The starting design is a 120-residue nanobody that sits across two helical stretches of indole-3-acetic acid-amido synthetase GH3.5, from the grass family, and reaches the loops nearby.

Target sequence: MLLAYLQSLFCSVAAGLYRYRLGDVVKIARFHNSTPELQFICRRSLVLSINIDKNTEKDLQLAVEEAAKLLEGEKLEIVDFTSYVEKSSDPGRYVIFWELSSEATDDVLSGCANALDLAFLDAGYMGSRKIKTIGPLELRVLRKGTFREILLHFLTLGGAVSQFKTPRFVSPANGKVLQILNRNVAKSYFSTAYGL

Starting nanobody: EVQLVESGGGLVQAGGSLRLSCAASGFTVSDYFMYWYRQAPGKEREWVAAILRYGFIFYADSVKGRFTISRDNSKNTVYLQMNSLKPEDTAVYYCNVVIKVGPGDRERYWGQGTQVTVSS

The predicted pose of the binder on its target:
Amino acid sequence: MLLAYLQSLFCSVAAGLYRYRLGDVVKIARFHNSTPELQFICRRSLVLSINIDKNTEKDLQLAVEEAAKLLEGEKLEIVDFTSYVEKSSDPGRYVIFWELSSEATDDVLSGCANALDLAFLDAGYMGSRKIKTIGPLELRVLRKGTFREILLHFLTLGGAVSQFKTPRFVSPANGKVLQILNRNVAKSYFSTAYGL
Amino acid sequence: EVQLVESGGGLVQAGGSLRLSCAASGFTVSDYFMYWYRQAPGKEREWVAAILRYGFIFYADSVKGRFTISRDNSKNTVYLQMNSLKPEDTAVYYCNVVIKVGPGDRERYWGQGTQVTVSS
Repeated sequence: MLLAYLQSLFCSVAAGLYRYRLGDVVKIARFHNSTPELQFICRRSLVLSINIDKNTEKDLQLAVEEAAKLLEGEKLEIVDFTSYVEKSSDPGRYVIFWELSSEATDDVLSGCANALDLAFLDAGYMGSRKIKTIGPLELRVLRKGTFREILLHFLTLGGAVSQFKTPRFVSPANGKVLQILNRNVAKSYFSTAYGL
Repeated sequence: EVQLVESGGGLVQAGGSLRLSCAASGFTVSDYFMYWYRQAPGKEREWVAAILRYGFIFYADSVKGRFTISRDNSKNTVYLQMNSLKPEDTAVYYCNVVIKVGPGDRERYWGQGTQVTVSS
């Protein structure tokens, strides 16, 4: 298990391209016979979860795709998106960040917040929303150019454009990305899909 | 076994009305997102209307105010009431459901479709 993470993080560059996984954080614990020994520190979140709910990146992508059908009628497209779990309130909630191709009406975006909330089909999520142990989903609509700014930030850290993948889950550990997102929120909508 | 059967299509003059039905089996319509799509000859399928869990309803702009989606849970059936029909509404109309089949996995099921033809 730890060796699999090491292989995902370290690659030989001498003969070609290699892949770096952004999800794993390791540190060099010590050297043994001039070979580094790595210690697994943490893994970036691979799921949205507040309590018993568990939504993978694919679940998130499918939920966003389903809700985005409302935008087809407006001839709008999602430029990009990401997510965040807001746990500073009790109950916590899902936050979806969207960048759109152009402006949409309040009615359309409010409907999208409701559709997003209902598009998570995990039984733990649906049950927790019904009994209010997860709060209403929040849709945060971003100003144009926000995900370009995130790409530029990645490039200033020495990343290559071809290796950039928009993170689908952001956490406080991604503090600069989260700062870029939060300062670019133009409008915010809370779901009313489960009532209250 | 998931099945969707559309009915109620036909030929109608512009300004007329039709009511389409989508009888569902193998799942409960109130538990899922139910859609109407349409496909005109030579065009891609386009989304028309949706009814979500708890009765949230959405329409494409081209049909707002003219079409009404509804659901009868006792008959496990979704309806599309189409009023003020225009020749550009001519299409095969499909109902559709998306069902979770596992973690990160969903399947989209289609009916066979029902033809709607609006003459000028």

Numbering runs sequentially along each chain, with no antibody scheme. All structures here are predictions, and every verdict on binding is computed from them rather than measured.

The nanobody's CDR2 gathers around the target's Leu118 and extends to Tyr194. CDR1 lies against the target's Glu66, Leu118 and Ala119, while CDR3 spans Asp59, Leu62, Glu66 and Leu121. The framework meets the target's Leu70 and Glu74. Each mutant is made from the running best, initially this design, and compared with it.

## Mutant 1: Y35G and R53F

The binder's Tyr35 hydrogen-bonds to the target's Glu66, and its Arg53 to the Leu118 backbone and Tyr194. The prediction marks this pair as probably a much worse binder. No reliable pose emerges. Neither new side chain can form those bonds, but their separate costs are unknown.

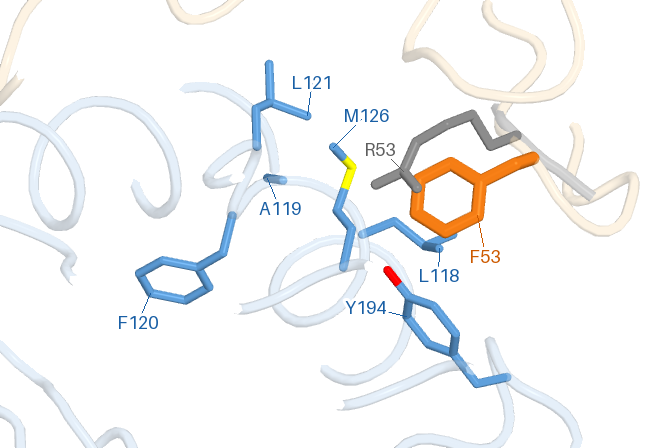
R53F near the target's Leu118, Leu121 and Tyr194, with the old side chain in gray, the new one in orange and target residues in blue. In every panel, a dashed line is a polar contact in that particular model; a bond that most other predictions lack is treated as absent in the text.

## Mutant 2: D105N

Asp105, in CDR3, only grazes the target's Leu62. The predicted consequence of D105N is strengthened binding, and it joins the running best. Asn105 makes the same faint contact, so the contacts do not explain the gain. Shedding a negative charge near an acidic stretch of the target may help.

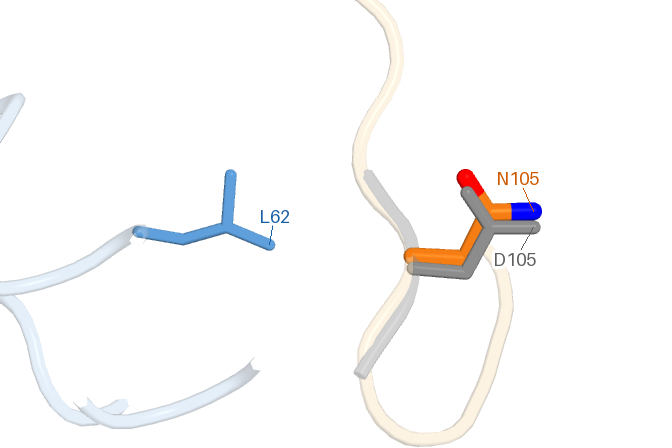
D105N beside the target's Leu62.

## Mutant 3: R106P

The binder's Arg106 lies against the target's Leu62 and Leu121 and hydrogen-bonds to the Ala119 backbone. For the binder carrying R106P, the modelled association is strongly disfavored relative to the running best. Proline touches Asp59 and Leu62 but reaches neither Ala119 nor Leu121. CDR3 gains other contacts, including a salt bridge from Lys100 to the target's Asp59, while Gly104 loses its bond there. These apparently cannot replace arginine's long reach.

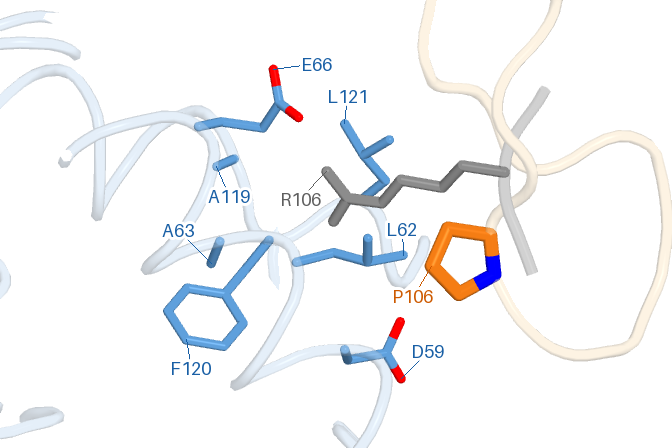
R106P among the target's Asp59, Leu62, Ala119 and Leu121.

## Mutant 4: G104L

The backbone of the binder's Gly104 hydrogen-bonds to the target's Asp59. Under G104L, predicted binding is far worse, and the complex cannot be placed with confidence. Glycine permits tight turns, so leucine may distort the loop or simply not fit.

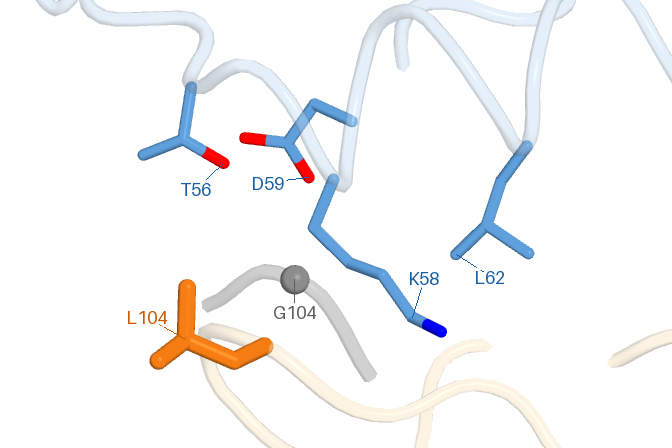
G104L near the target's Lys58, Asp59 and Leu62.

## Mutant 5: F56M

Phe56, in CDR2, rests against the target's Asn114, Leu118 and Ala193. F56M is predicted to give a much worse binder. Methionine keeps Asn114 and Ala193 but loses Leu118. Both side chains are hydrophobic, which suggests that the ring's breadth is what matters.

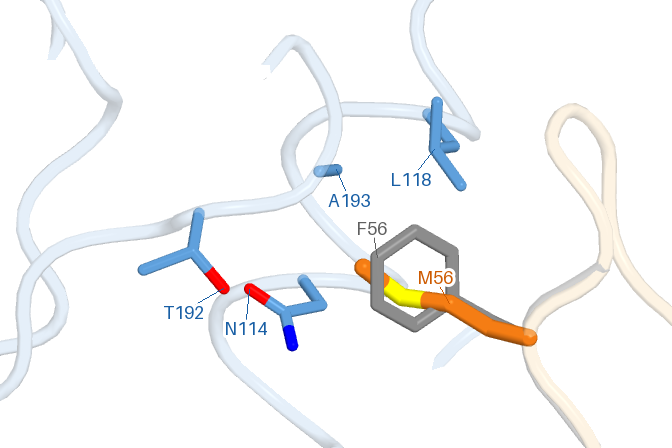
F56M with the target's Asn114, Leu118 and Ala193.

## Mutant 6: F58N

The binder's Phe58 covers the target's Leu70 and Gly111. The computed consequence of F58N is greatly weakened binding. Asparagine reaches only Leu70, and the framework's Lys64 loses its salt bridge to the target's Glu74. Glycine leaves a flat spot on a helix, which a ring probably covers better than a small polar group.

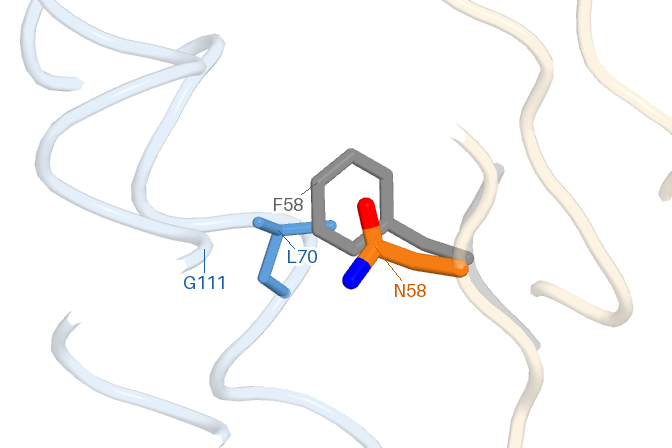
F58N facing the target's Leu70 and Gly111.

## Mutant 7: Y35Q and P103A

The binder's Tyr35 bonds to the target's Glu66 and leans on Lys69, while Pro103 brushes Asp59. With both edits, the predicted association is heavily disfavored, and no dependable pose is found. Glutamine offers less surface than tyrosine, and alanine may loosen the CDR3 turn. This mutant cannot separate the two.

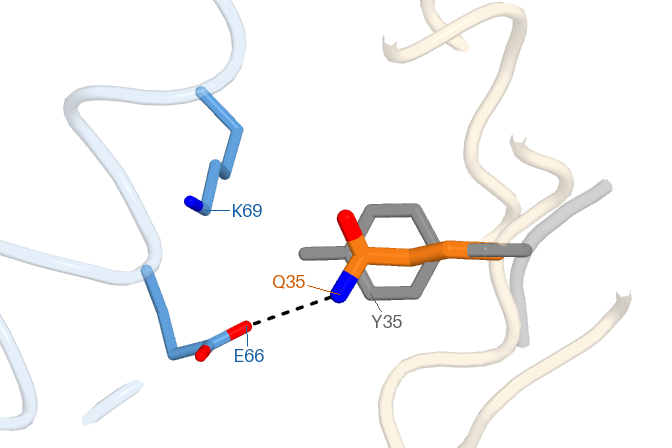
Y35Q beside the target's Glu66 and Lys69.

## Mutant 8: Y54K

Tyr54, in CDR2, contacts the target's Leu118 and Tyr194. Under Y54K, predicted binding is far better, and the edit is carried forward. Lysine keeps both contacts, presumably through its hydrocarbon stem. The binder's Tyr32 and Arg53 now reach the target's Leu121, and Phe33 reaches Ala115. Salt bridges from the binder's Lys64 and Arg108 disappear, as does Trp47's contact with the target's Leu70. A slimmer side chain may let the loops settle closer around Leu118 and Leu121.

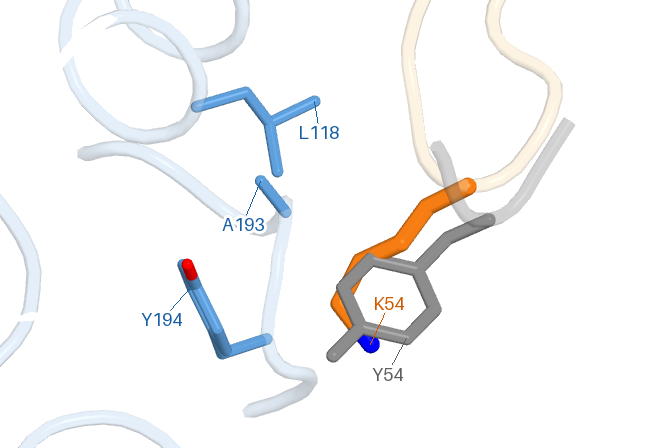
Y54K with the target's Leu118, Ala193 and Tyr194.

## Mutant 9: F58S and N105I

The binder's Phe58 lies over the target's Leu70 and Gly111, and Asn105 skims Leu62. The model rates this pair as probably a worse binder. Serine retains only Leu70, and isoleucine just brushes the target's Lys58. Uncovering Gly111 echoes F58N, though either edit could contribute.

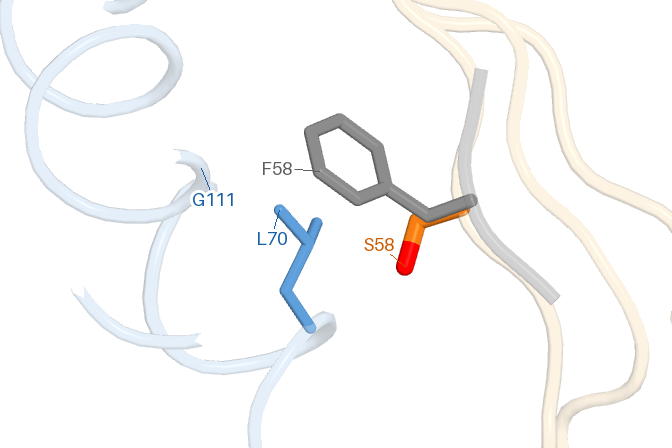
F58S facing the target's Leu70 and Gly111.

## Mutant 10: D31W and K54Y

The binder's Asp31 lightly touches the target's Leu121, and Lys54 meets Leu118 and Tyr194. The expected consequence is sharply weakened binding. Tryptophan finds no lasting partner. Tyrosine keeps lysine's contacts, but the binder's Tyr32 and Arg53 leave Leu121, and Lys100 loses its bond to that residue's backbone. This largely reverses the changes seen with Y54K, which implicates the ring without clearing D31W.

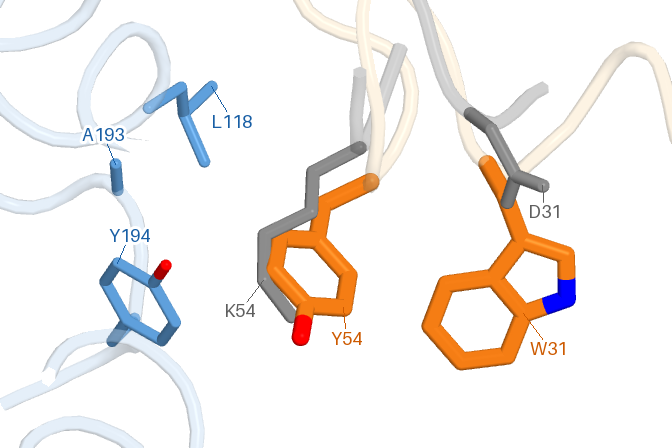
K54Y and D31W, shown with the target's Leu118, Ala193 and Tyr194.

## Mutant 11: K54M and R106I

The binder's Lys54 lies along the target's Leu118 and Tyr194, while Arg106 links Leu62, Leu121 and the Ala119 backbone. For this mutant, the computed association is strongly disfavored, with no trustworthy pose. Isoleucine lacks arginine's reach and hydrogen-bonding tip, making it a plausible cause after R106P, although K54M is not tested alone.

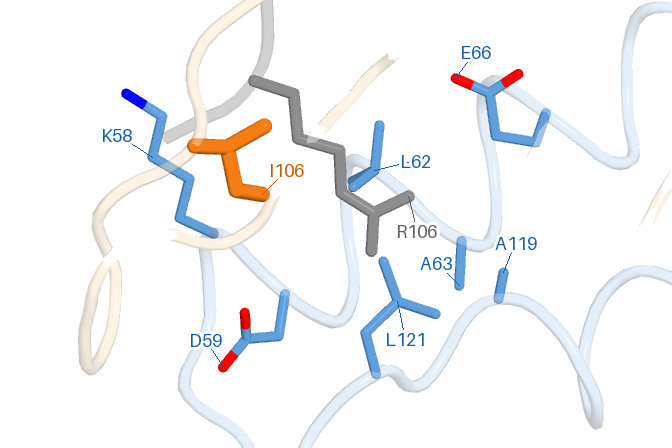
R106I among the target's Leu62, Ala119 and Leu121.

## Mutant 12: Y32H and Y35F

The binder's Tyr32 touches the target's Leu121. Tyr35 bonds to both the side chain and backbone of the target's Glu66 and rests on Lys69. Under these edits, modelled binding is much worse. Histidine makes no stable contact, and phenylalanine, lacking the hydroxyl, keeps only Lys69. Either loss could matter, and the return of Arg108's salt bridge to Glu66 does not compensate.

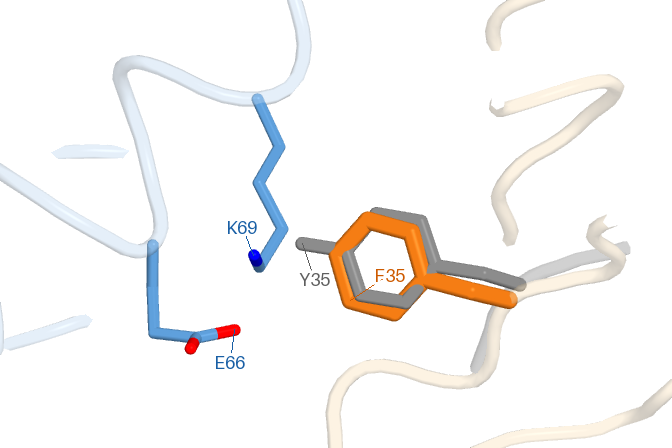
Y35F beside the target's Glu66 and Lys69.

## Mutant 13: R53A and F58M

The binder's Arg53 lies across the target's Leu118 and Leu121, bonding to the Leu118 backbone and Tyr194. Phe58 covers the target's Leu70 and Gly111. The pair is predicted to be a far worse binder. Methionine keeps both of Phe58's partners, whereas alanine scarcely reaches Leu118. The binder's Tyr32 and Phe56 also slip off Leu121 and Leu118, respectively. Losing arginine looks the likelier cause, though neither edit is isolated.

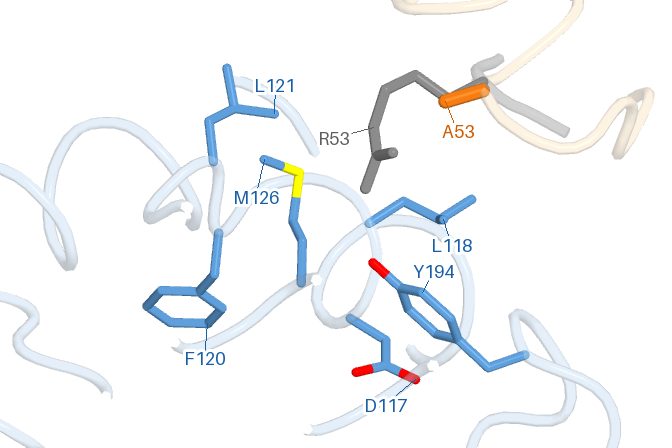
R53A near the target's Leu118, Leu121 and Tyr194.

## Mutant 14: F58Y and V98A

The binder's Phe58 sits over the target's Leu70 and Gly111, and Val98 grazes Glu66 and Lys69. The predicted consequence is strengthened binding, and both edits enter the running best. Tyrosine keeps the ring's contacts and adds a hydrogen bond to the target's Asn114, while alanine only brushes Glu66. The binder's Arg53 gains the target's Met126, Lys54 gains Ala193, and Arg108 again pairs with Glu66. The hydroxyl is an attractive explanation, but V98A may share the credit.

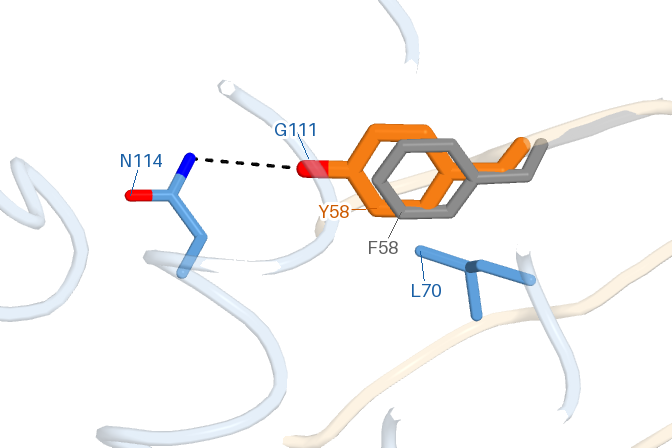
F58Y with the target's Leu70, Gly111 and Asn114.

## Mutant 15: K54L and R108K

The binder's Lys54 contacts the target's Leu118, Ala193 and Tyr194. Arg108 forms a salt bridge with the target's Glu66 but lies against the like-charged Lys69. For this mutant, the modelled association is on par with the running best, which stays unchanged. Leucine keeps Leu118 and Tyr194. Lys108 has no steady partner, and the binder's Arg106 takes over the bridge to Glu66. Unless the edits offset each other, position 54 seems to need a non-aromatic shape more than a charge.

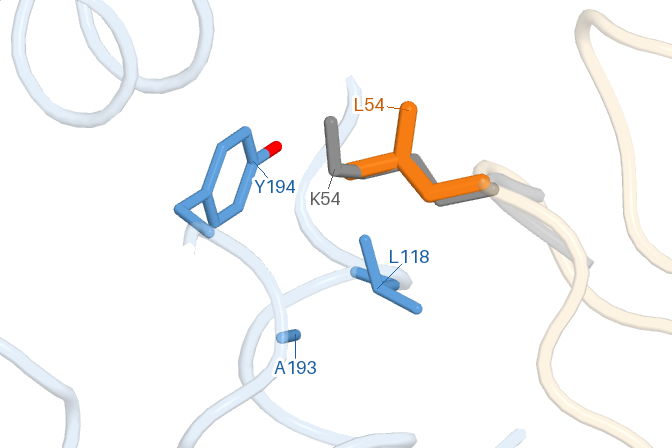
K54L with the target's Leu118, Ala193 and Tyr194.

## Mutant 16: L52N

Leu52, in CDR2, nestles against the target's Ala115 and Leu118. Under L52N, predicted binding is far worse. Asparagine keeps only Leu118 and the pose shifts, separating the binder's Lys54 from Ala193 and breaking Tyr58's bond to Asn114. A polar amide probably suits this greasy patch poorly, despite being close to leucine in size.

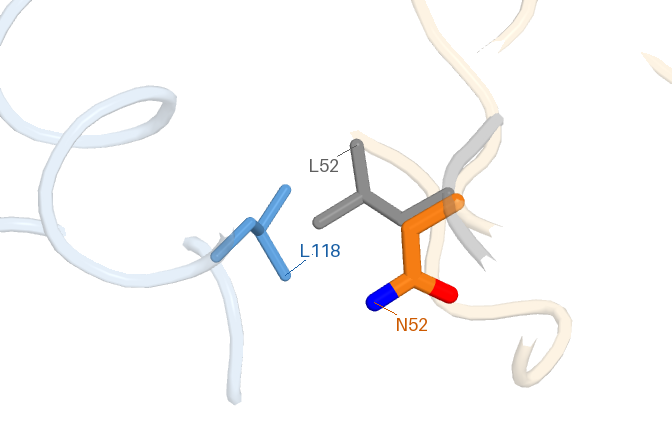
L52N beside the target's Leu118, with the old binder laid onto the new pose.

## Mutant 17: Y35Q

The binder's Tyr35 bonds to the side chain and backbone of the target's Glu66 and touches Lys69. By prediction, Y35Q is probably a neutral change, and the running best keeps tyrosine. Glutamine gives up the backbone bond and Lys69 but still hydrogen-bonds to Glu66, which appears sufficient here. The poor result of mutant 7 may therefore reflect P103A or the earlier background.

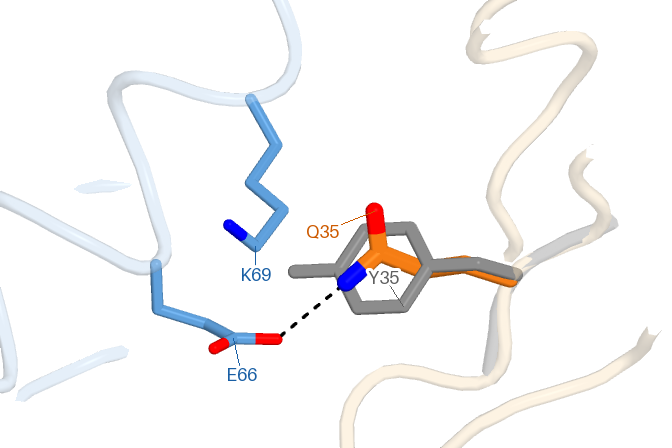
Y35Q next to the target's Glu66 and Lys69.

## The resulting design and its target

The best design overall is mutant 14, which carries Y54K, F58Y, V98A and D105N. It has a confidently modelled interface and is predicted to bind far better than the start.

Final nanobody: EVQLVESGGGLVQAGGSLRLSCAASGFTVSDYFMYWYRQAPGKEREWVAAILRKGFIYYADSVKGRFTISRDNSKNTVYLQMNSLKPEDTAVYYCNVAIKVGPGNRERYWGQGTQVTVSS

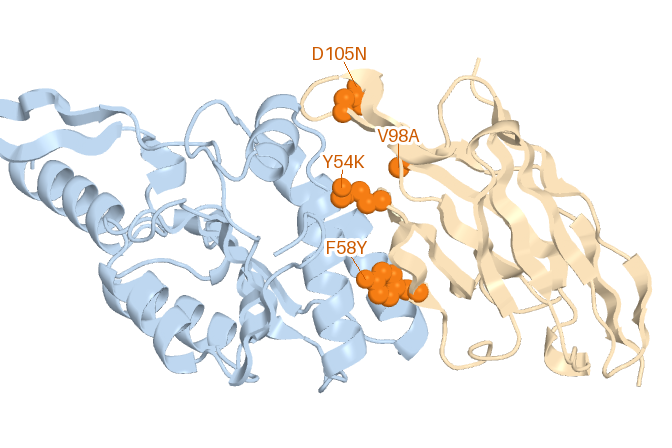
The whole final complex, with the target in pale blue, the binder in pale orange and side chains that differ from the start as orange spheres.

The predictions favor a binder that closely covers the target's Ala115, Leu118 and Leu121. In CDR2, that means hydrophobic Leu52, aromatic Phe56, and Arg53 to bond with the Leu118 backbone and Tyr194. Position 54 does better with lysine than tyrosine, and leucine appears acceptable. At 58, a ring suits the target's Leu70 and Gly111, with tyrosine also reaching Asn114.

In CDR1, the models keep Tyr32 and Phe33 against the same hydrophobic patch and favor a hydrogen-bond donor at 35, tyrosine or glutamine, for the target's Glu66. In CDR3, they favor glycine at 104, asparagine over aspartate at 105, and Arg106 stretching from the target's Leu62 to the Ala119 backbone.

The edits to avoid, on these predictions, put small polar residues at 52 or 58, remove the ring at 56, add bulk at 104 or replace the arginines at 53 and 106. Peripheral salt bridges come and go without tracking predicted binding, so they are a poor trade for close packing around the target's Leu118 and Leu121.